Nanobody mutations against a NIPSNAP family protein

The surface this nanobody covers is mostly helical, with a small contribution from strands, and mixes charged side chains with hydrophobic ones. It belongs to a NIPSNAP family protein from Verrucomicrobiota. All structures and binding outcomes here are computed, not measured.

Target sequence: MIYHCIRYTIDPHKLGDFEAYARRWMEGGIIRRCGGKPLGYFLPKKGLGGADNIALALIGFENLTAYEAYREKLMSDLEARENLAHAEKSRCILVEDRSWFSHLGEEGK

Starting nanobody sequence: QLQLVESGGGLVQAGGSMRLSCAASRNLNNFFLGWHRQAPGKQRELVAKILIVTTRYADSVKGRFTISRDNTKNTVYLQMNSLKVEDTAVYYCAAESYDTVKSYWGQGTQVTVSS

In silico complex, binder last:
Amino acid sequence: MIYHCIRYTIDPHKLGDFEAYARRWMEGGIIRRCGGKPLGYFLPKKGLGGADNIALALIGFENLTAYEAYREKLMSDLEARENLAHAEKSRCILVEDRSWFSHLGEEGK
Amino acid sequence: QLQLVESGGGLVQAGGSMRLSCAASRNLNNFFLGWHRQAPGKQRELVAKILIVTTRYADSVKGRFTISRDNTKNTVYLQMNSLKVEDTAVYYCAAESYDTVKSYWGQGTQVTVSS
């Protein structure tokens, strides 16, 4: 199991647009029907210190072949395309940084 | 913004070989990459695609064409062997971002195969 991490830098004046974008991914079942295993979107919490415009998404895949299949399905999914168009039109996302992780559980789990 | 520039096209005799190159303006690590072609009066068709771990080819070019990439040069190649008159077309380099639905296309390079 490998995890794709997307770190978003969000326009601070457009956090509502990003929240709608993230909600659409999580509530519509889009990621799961395309073959992803989402851990979730992690949205900024204002007023707790640290950066107020950073979000994370973590999506699990069995391997890179599964991720390839996921990307192809996602790019042809109508709801996914509409959500990506919303983010593009609003310009709420300033930067996307993408990384791959393996999971290391507590006490070797 | 990604810019793609094809080179290496031209005139070649049937049975010959040619290598197309596609130079990218930046790193290609987050892209699916491909070559498409459009013959006169036909729709543009996929010729070859290189994903993360797999490659795909149109049936008409399998065994004759090879797609590859050189990440140190930000370049995608199409090696075309055993060329046929039917391979005559404008060849386009394409990149599809993992991160968005955005596709990027080069201007195309003409390949003409004479009998």

Numbering runs sequentially along each chain, without an antibody scheme. Each candidate adds one mutation to the incumbent, the best design so far, and only improvements are carried forward. The starting design cannot be placed reliably on the target.

Candidate 1. True or false: L51H, in the binder's CDR2, would boost affinity for the target. Result: False; predicted affinity goes down. Histidine puts a polar ring in place of a hydrophobic side chain, but neither version has a dependable bound structure, so contacts cannot explain the drop.

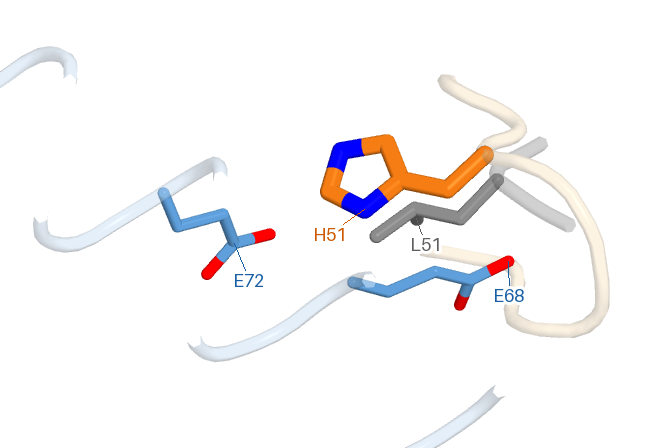
L51H is shown near target E68 and E72, with the old side chain gray, the new one orange and target residues blue. Dashes in these pictures mark polar contacts in a single prediction; the text goes by what most predictions agree on, which may be fewer bonds.

Candidate 2. If V101L went into CDR3, would the complex be more or less stable? Result: More stable, by prediction. The previously unplaced binder now has a well-defined position, with its L101 nestled against target L74, M75, A80, R81 and L84. Leucine is one carbon longer than valine and probably reaches this largely hydrophobic patch better. V101L joins the incumbent.

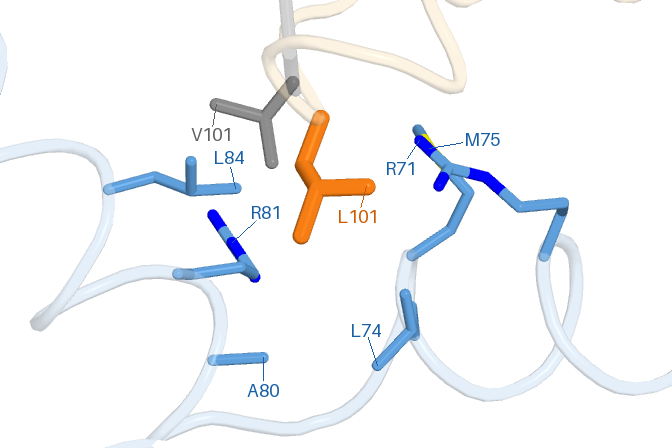
V101L is shown with target R71, L74, M75, A80, R81 and L84.

Candidate 3. Relative to the incumbent, is the CDR2 variant I52L a tighter or a looser binder? Result: Far looser, as modelled. Binder I52 rests against target Y67 and E68 and makes a backbone hydrogen bond to that glutamate. With leucine, no reliable binding arrangement emerges. The two side chains are isomers, which suggests that the position of the branch matters here.

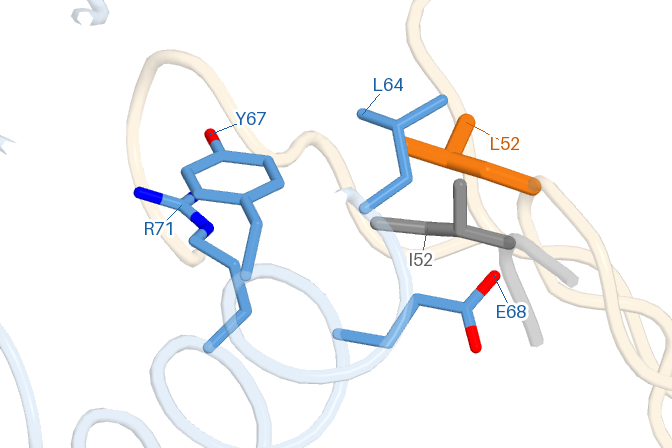
I52L appears beside target L64, Y67, E68 and R71.

Candidate 4. Is S97Y, in CDR3, harmful or helpful to the complex? Result: It is predicted to be very harmful. The serine only grazes target M75, yet tyrosine leaves the binder's placement uncertain. A large ring may not fit the shape this loop takes against the target.

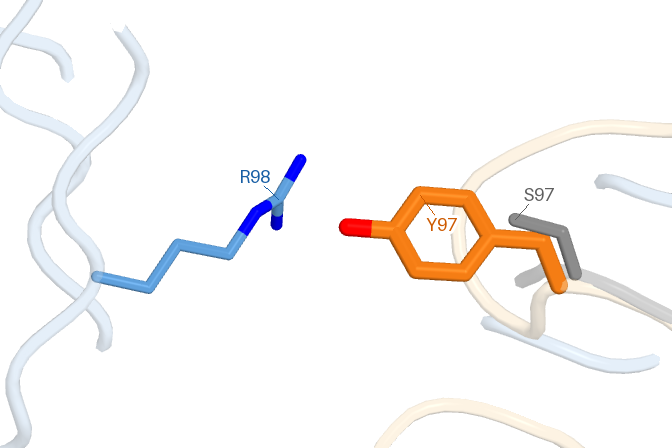
S97Y is laid onto the earlier design's pose, with target R98 drawn.

Candidate 5. Is binding better after T54L in CDR2, or not? Result: Not; predicted binding is much worse. Binder T54 hydrogen-bonds to target E68 through both backbone and side chain, whereas the leucine variant has no trustworthy bound structure. Leucine lacks a hydroxyl group, so it likely deprives the glutamate of a polar partner while adding bulk.

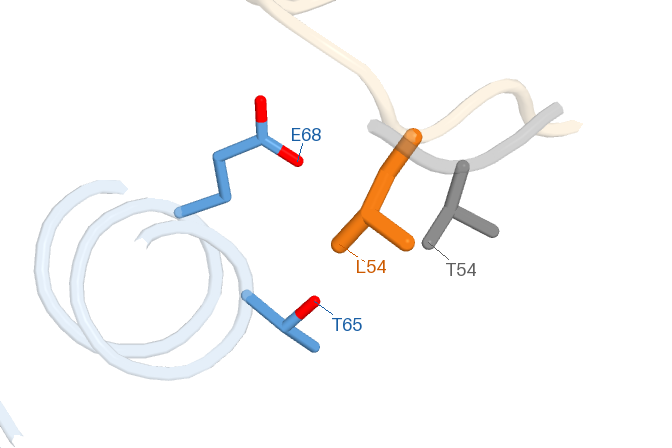
T54L is shown with target T65 and E68.

Candidate 6. Before T100I, in CDR3, goes on the order sheet: does it hurt binding? Result: No, it is predicted to help. Threonine and isoleucine both merely brush target L84, so the contacts do not explain the gain. A more hydrophobic side chain may suit the edge of that patch. T100I is carried forward.

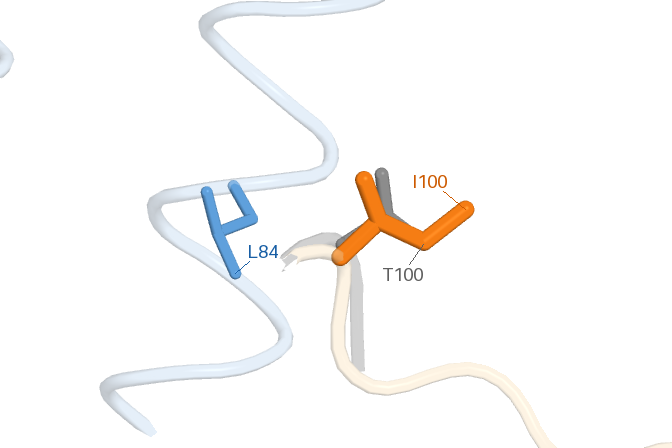
T100I appears next to target L84.

Candidate 7. True or false: I52R, in CDR2, would raise the binder's affinity. Result: False; computed affinity falls sharply. Isoleucine's fit against target Y67 and E68 gives way to an uncertain placement. Although arginine could in principle pair with a glutamate, its long, charged side chain seems a poor substitute for a compact hydrophobic one.

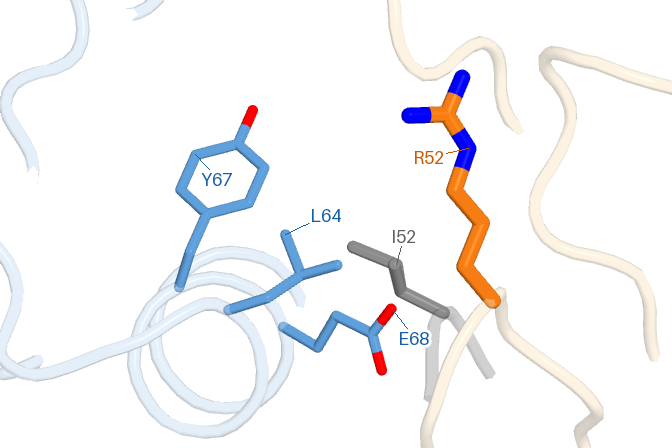
I52R is shown with target L64, Y67 and E68.

Candidate 8. With R56K in CDR2, would the complex be more or less stable? Result: Less stable, as modelled. Both arginine and lysine form a salt bridge with target E72, so the contacts leave the loss unexplained. Arginine's broad guanidinium group may engage the carboxylate with better geometry than lysine's amine.

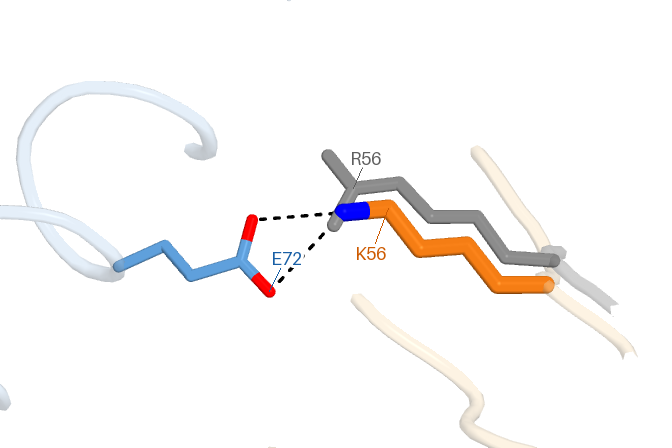
R56K appears beside target E72.

Candidate 9. Does the CDR3 variant E96I bind more tightly or more loosely than the incumbent? Result: Much more loosely, by prediction. Either side chain lies against target M75. With isoleucine, binder F32 also reaches that methionine, but binder L101 loses its packing against target L74 and A80. Replacing the acid with a branched hydrophobe may distort CDR3 and partly unseat its leucine.

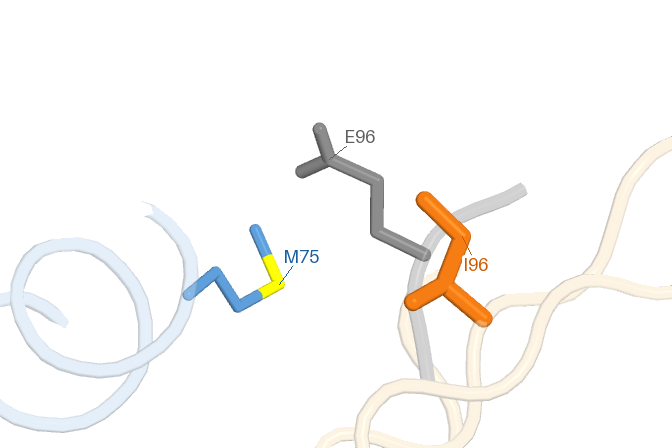
E96I is shown with target M75.

Candidate 10. Is S97D, in CDR3, harmful or helpful? Result: Helpful to predicted binding. Aspartate, like serine, makes only glancing contact with target M75, so no new interaction accounts for the gain. A small acidic residue might steady the loop where bulky tyrosine could not. S97D enters the incumbent.

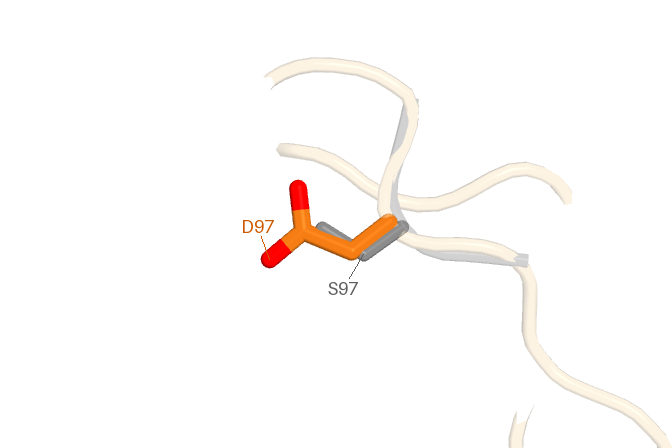
S97D is shown with no target residue close enough to be drawn.

Candidate 11. Is binding better after E96D in CDR3, or not? Result: Not better; predicted binding is about the same. Aspartate keeps the contact with target M75, while binder F32 gains packing against target E68 and binder L51 loses it against target E72. Set beside E96I, this suggests that acidic or polar character matters more than length. The incumbent keeps E96.

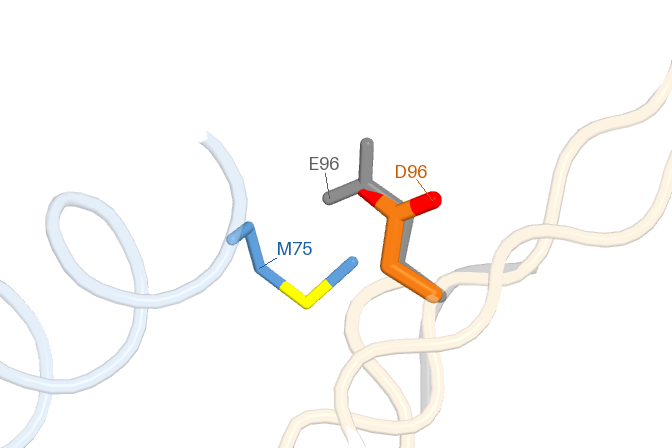
E96D appears next to target M75.

Candidate 12. Before ordering L51H on the present incumbent: does this CDR2 mutation hurt binding? Result: Yes, predicted binding suffers badly. Binder L51 lies against target E68 and E72, and with histidine the binder can no longer be positioned reliably. Glutamates have nonpolar stems below their charged tips, and leucine probably covers these better than a polar ring does.

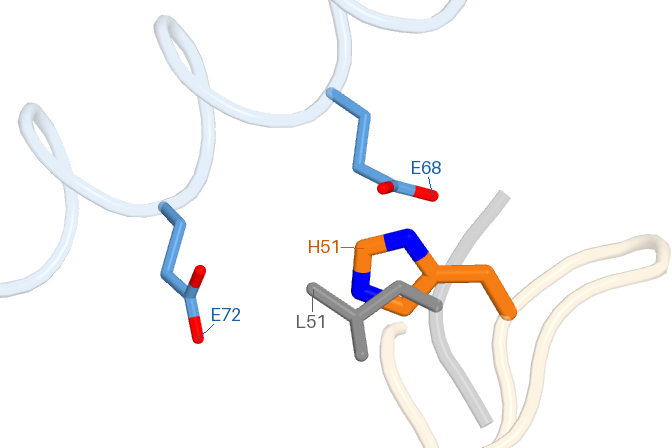
L51H is laid onto the earlier design's pose, beside target E68 and E72.

Candidate 13. True or false: I52V, in CDR2, would boost affinity. Result: False; expected affinity drops steeply. Valine retains the backbone hydrogen bond and packing with target E68 but no longer reaches target Y67. New packing of binder F32 against target E68 and a backbone hydrogen bond from binder L101 to target R81 do not compensate. Together with I52L, this implies that both isoleucine's length and its branching count.

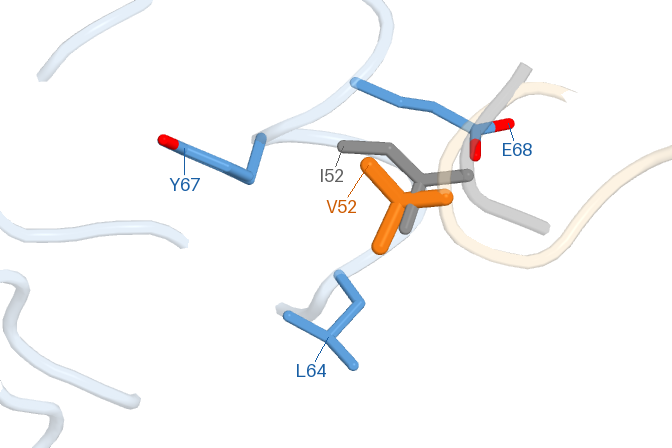
I52V is shown with target L64, Y67 and E68.

Candidate 14. If F32Q went into CDR1, would the complex be more or less stable? Result: Less stable, as computed. Phenylalanine presses against target R71 and E72, whereas glutamine only skims target E72 and M75, and the binder shifts. Binder N29 gains a hydrogen bond to the backbone of target R98, while binder N30 hydrogen-bonds to target R71 and leans on target R98. However, binder K49 loses its salt bridge to target E72, binder L51 its packing there, and binder V53 its packing against target T65. The ring may help hold CDR2 in register.

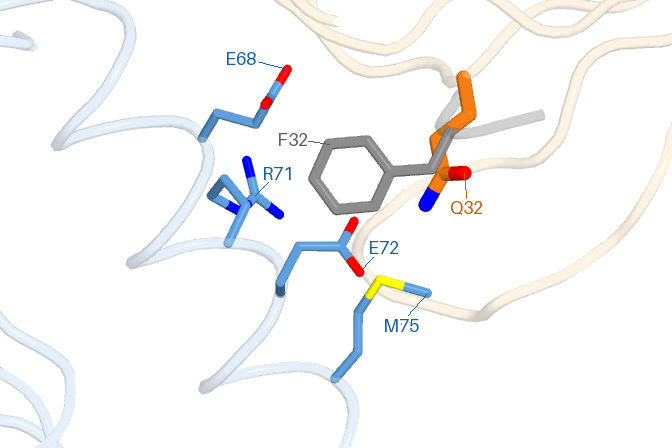
F32Q appears among target E68, R71, E72 and M75.

Candidate 15. Relative to the incumbent, is the CDR3 variant D99Y a tighter or a looser binder? Result: Tighter, by prediction. Aspartate lies against target R98 and forms a salt bridge with it. Tyrosine gives up the bridge but contacts both target R71 and R98, and binder F32 gains packing against target M75. Aromatic rings sit well against arginines, and the broader contact plausibly outweighs the lost charge pair. D99Y is kept.

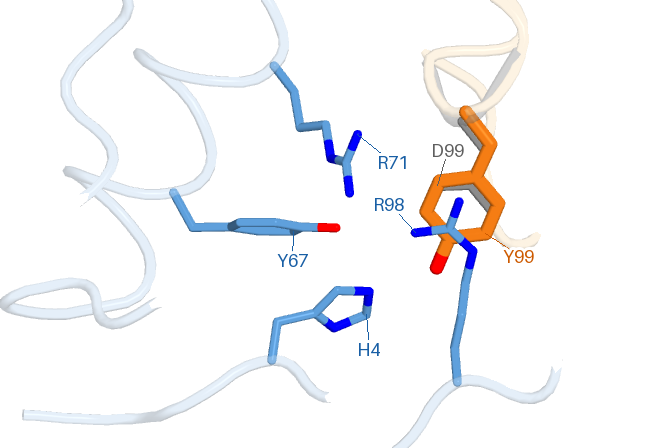
D99Y is shown with target H4, Y67, R71 and R98.

Candidate 16. Is L101Y, in CDR3, harmful or helpful to the complex? Result: Harmful, as modelled. Tyrosine meets the same target residues as leucine (L74, M75, A80, R81 and L84), and binder Y98 gains contact with target M75, so the contacts alone do not explain the decline. The patch may suit a medium aliphatic side chain, with valine too short and tyrosine too large or polar.

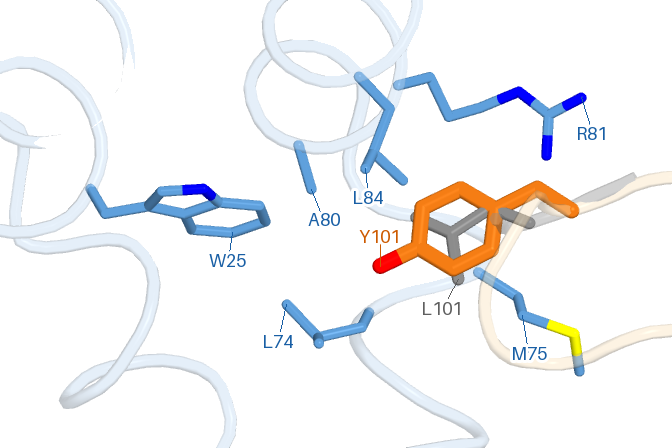
L101Y appears among target W25, L74, M75, A80, R81 and L84.

Candidate 17. Is binding better after L51I in CDR2, or not? Result: Not; it is predicted to be worse. Isoleucine still lies against target E68 and E72, and binder L101 gains a backbone hydrogen bond to target R81, but binder V53 loses its packing against target T65. Branching closer to the backbone may nudge CDR2 out of its best fit.

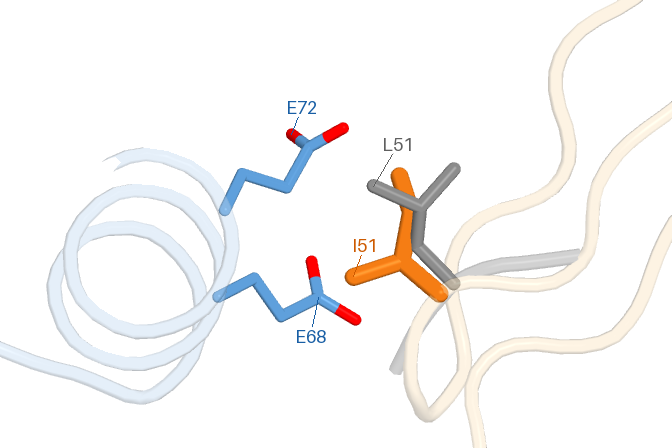
L51I is shown beside target E68 and E72.

The best design overall is candidate 15, which carries V101L, T100I, S97D and D99Y. Its predicted binding is far better than that of the start, and its interface is modelled with confidence.

Final sequence: QLQLVESGGGLVQAGGSMRLSCAASRNLNNFFLGWHRQAPGKQRELVAKILIVTTRYADSVKGRFTISRDNTKNTVYLQMNSLKVEDTAVYYCAAEDYYILKSYWGQGTQVTVSS

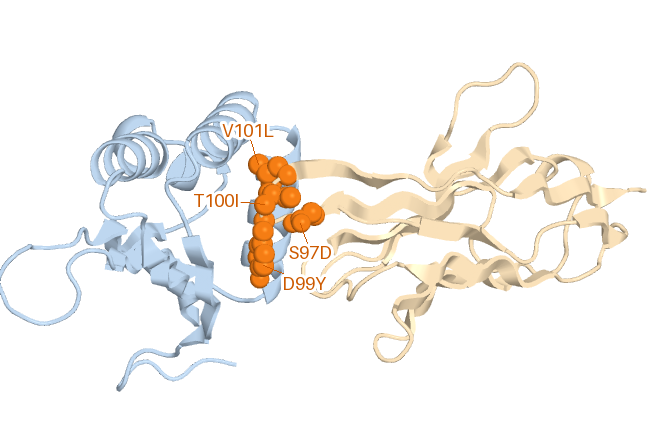
The whole final complex is shown with the target pale blue, the binder pale orange and the side chains that differ from the start as orange spheres.

What does this target want from a binder? In CDR3, the predictions favor leucine at 101 for the hydrophobic patch around target L74, M75 and L84, and tyrosine at 99 against target R71 and R98. They also favor an acidic residue at binder position 96, aspartate at 97 and isoleucine at 100, although the last two hardly contact the target. Binder Y98 engages target R71 and binder K102 pairs with target E88, but neither is varied here.

In CDR2, the predictions favor a close fit around target E68 and E72: leucine at binder position 51, isoleucine at 52 to reach target Y67, hydrogen-bonding threonine at 54, and arginine over lysine at 56. Binder K49 and V53, also unvaried, add a salt bridge and packing, and in CDR1 phenylalanine is preferred to glutamine at 32. The predictions argue against histidine at binder position 51, arginine at 52, tyrosine at 97 or 101, and hydrophobic replacements at 54 or 96. Even swaps between similar aliphatic side chains at 51 and 52 are expected to weaken binding.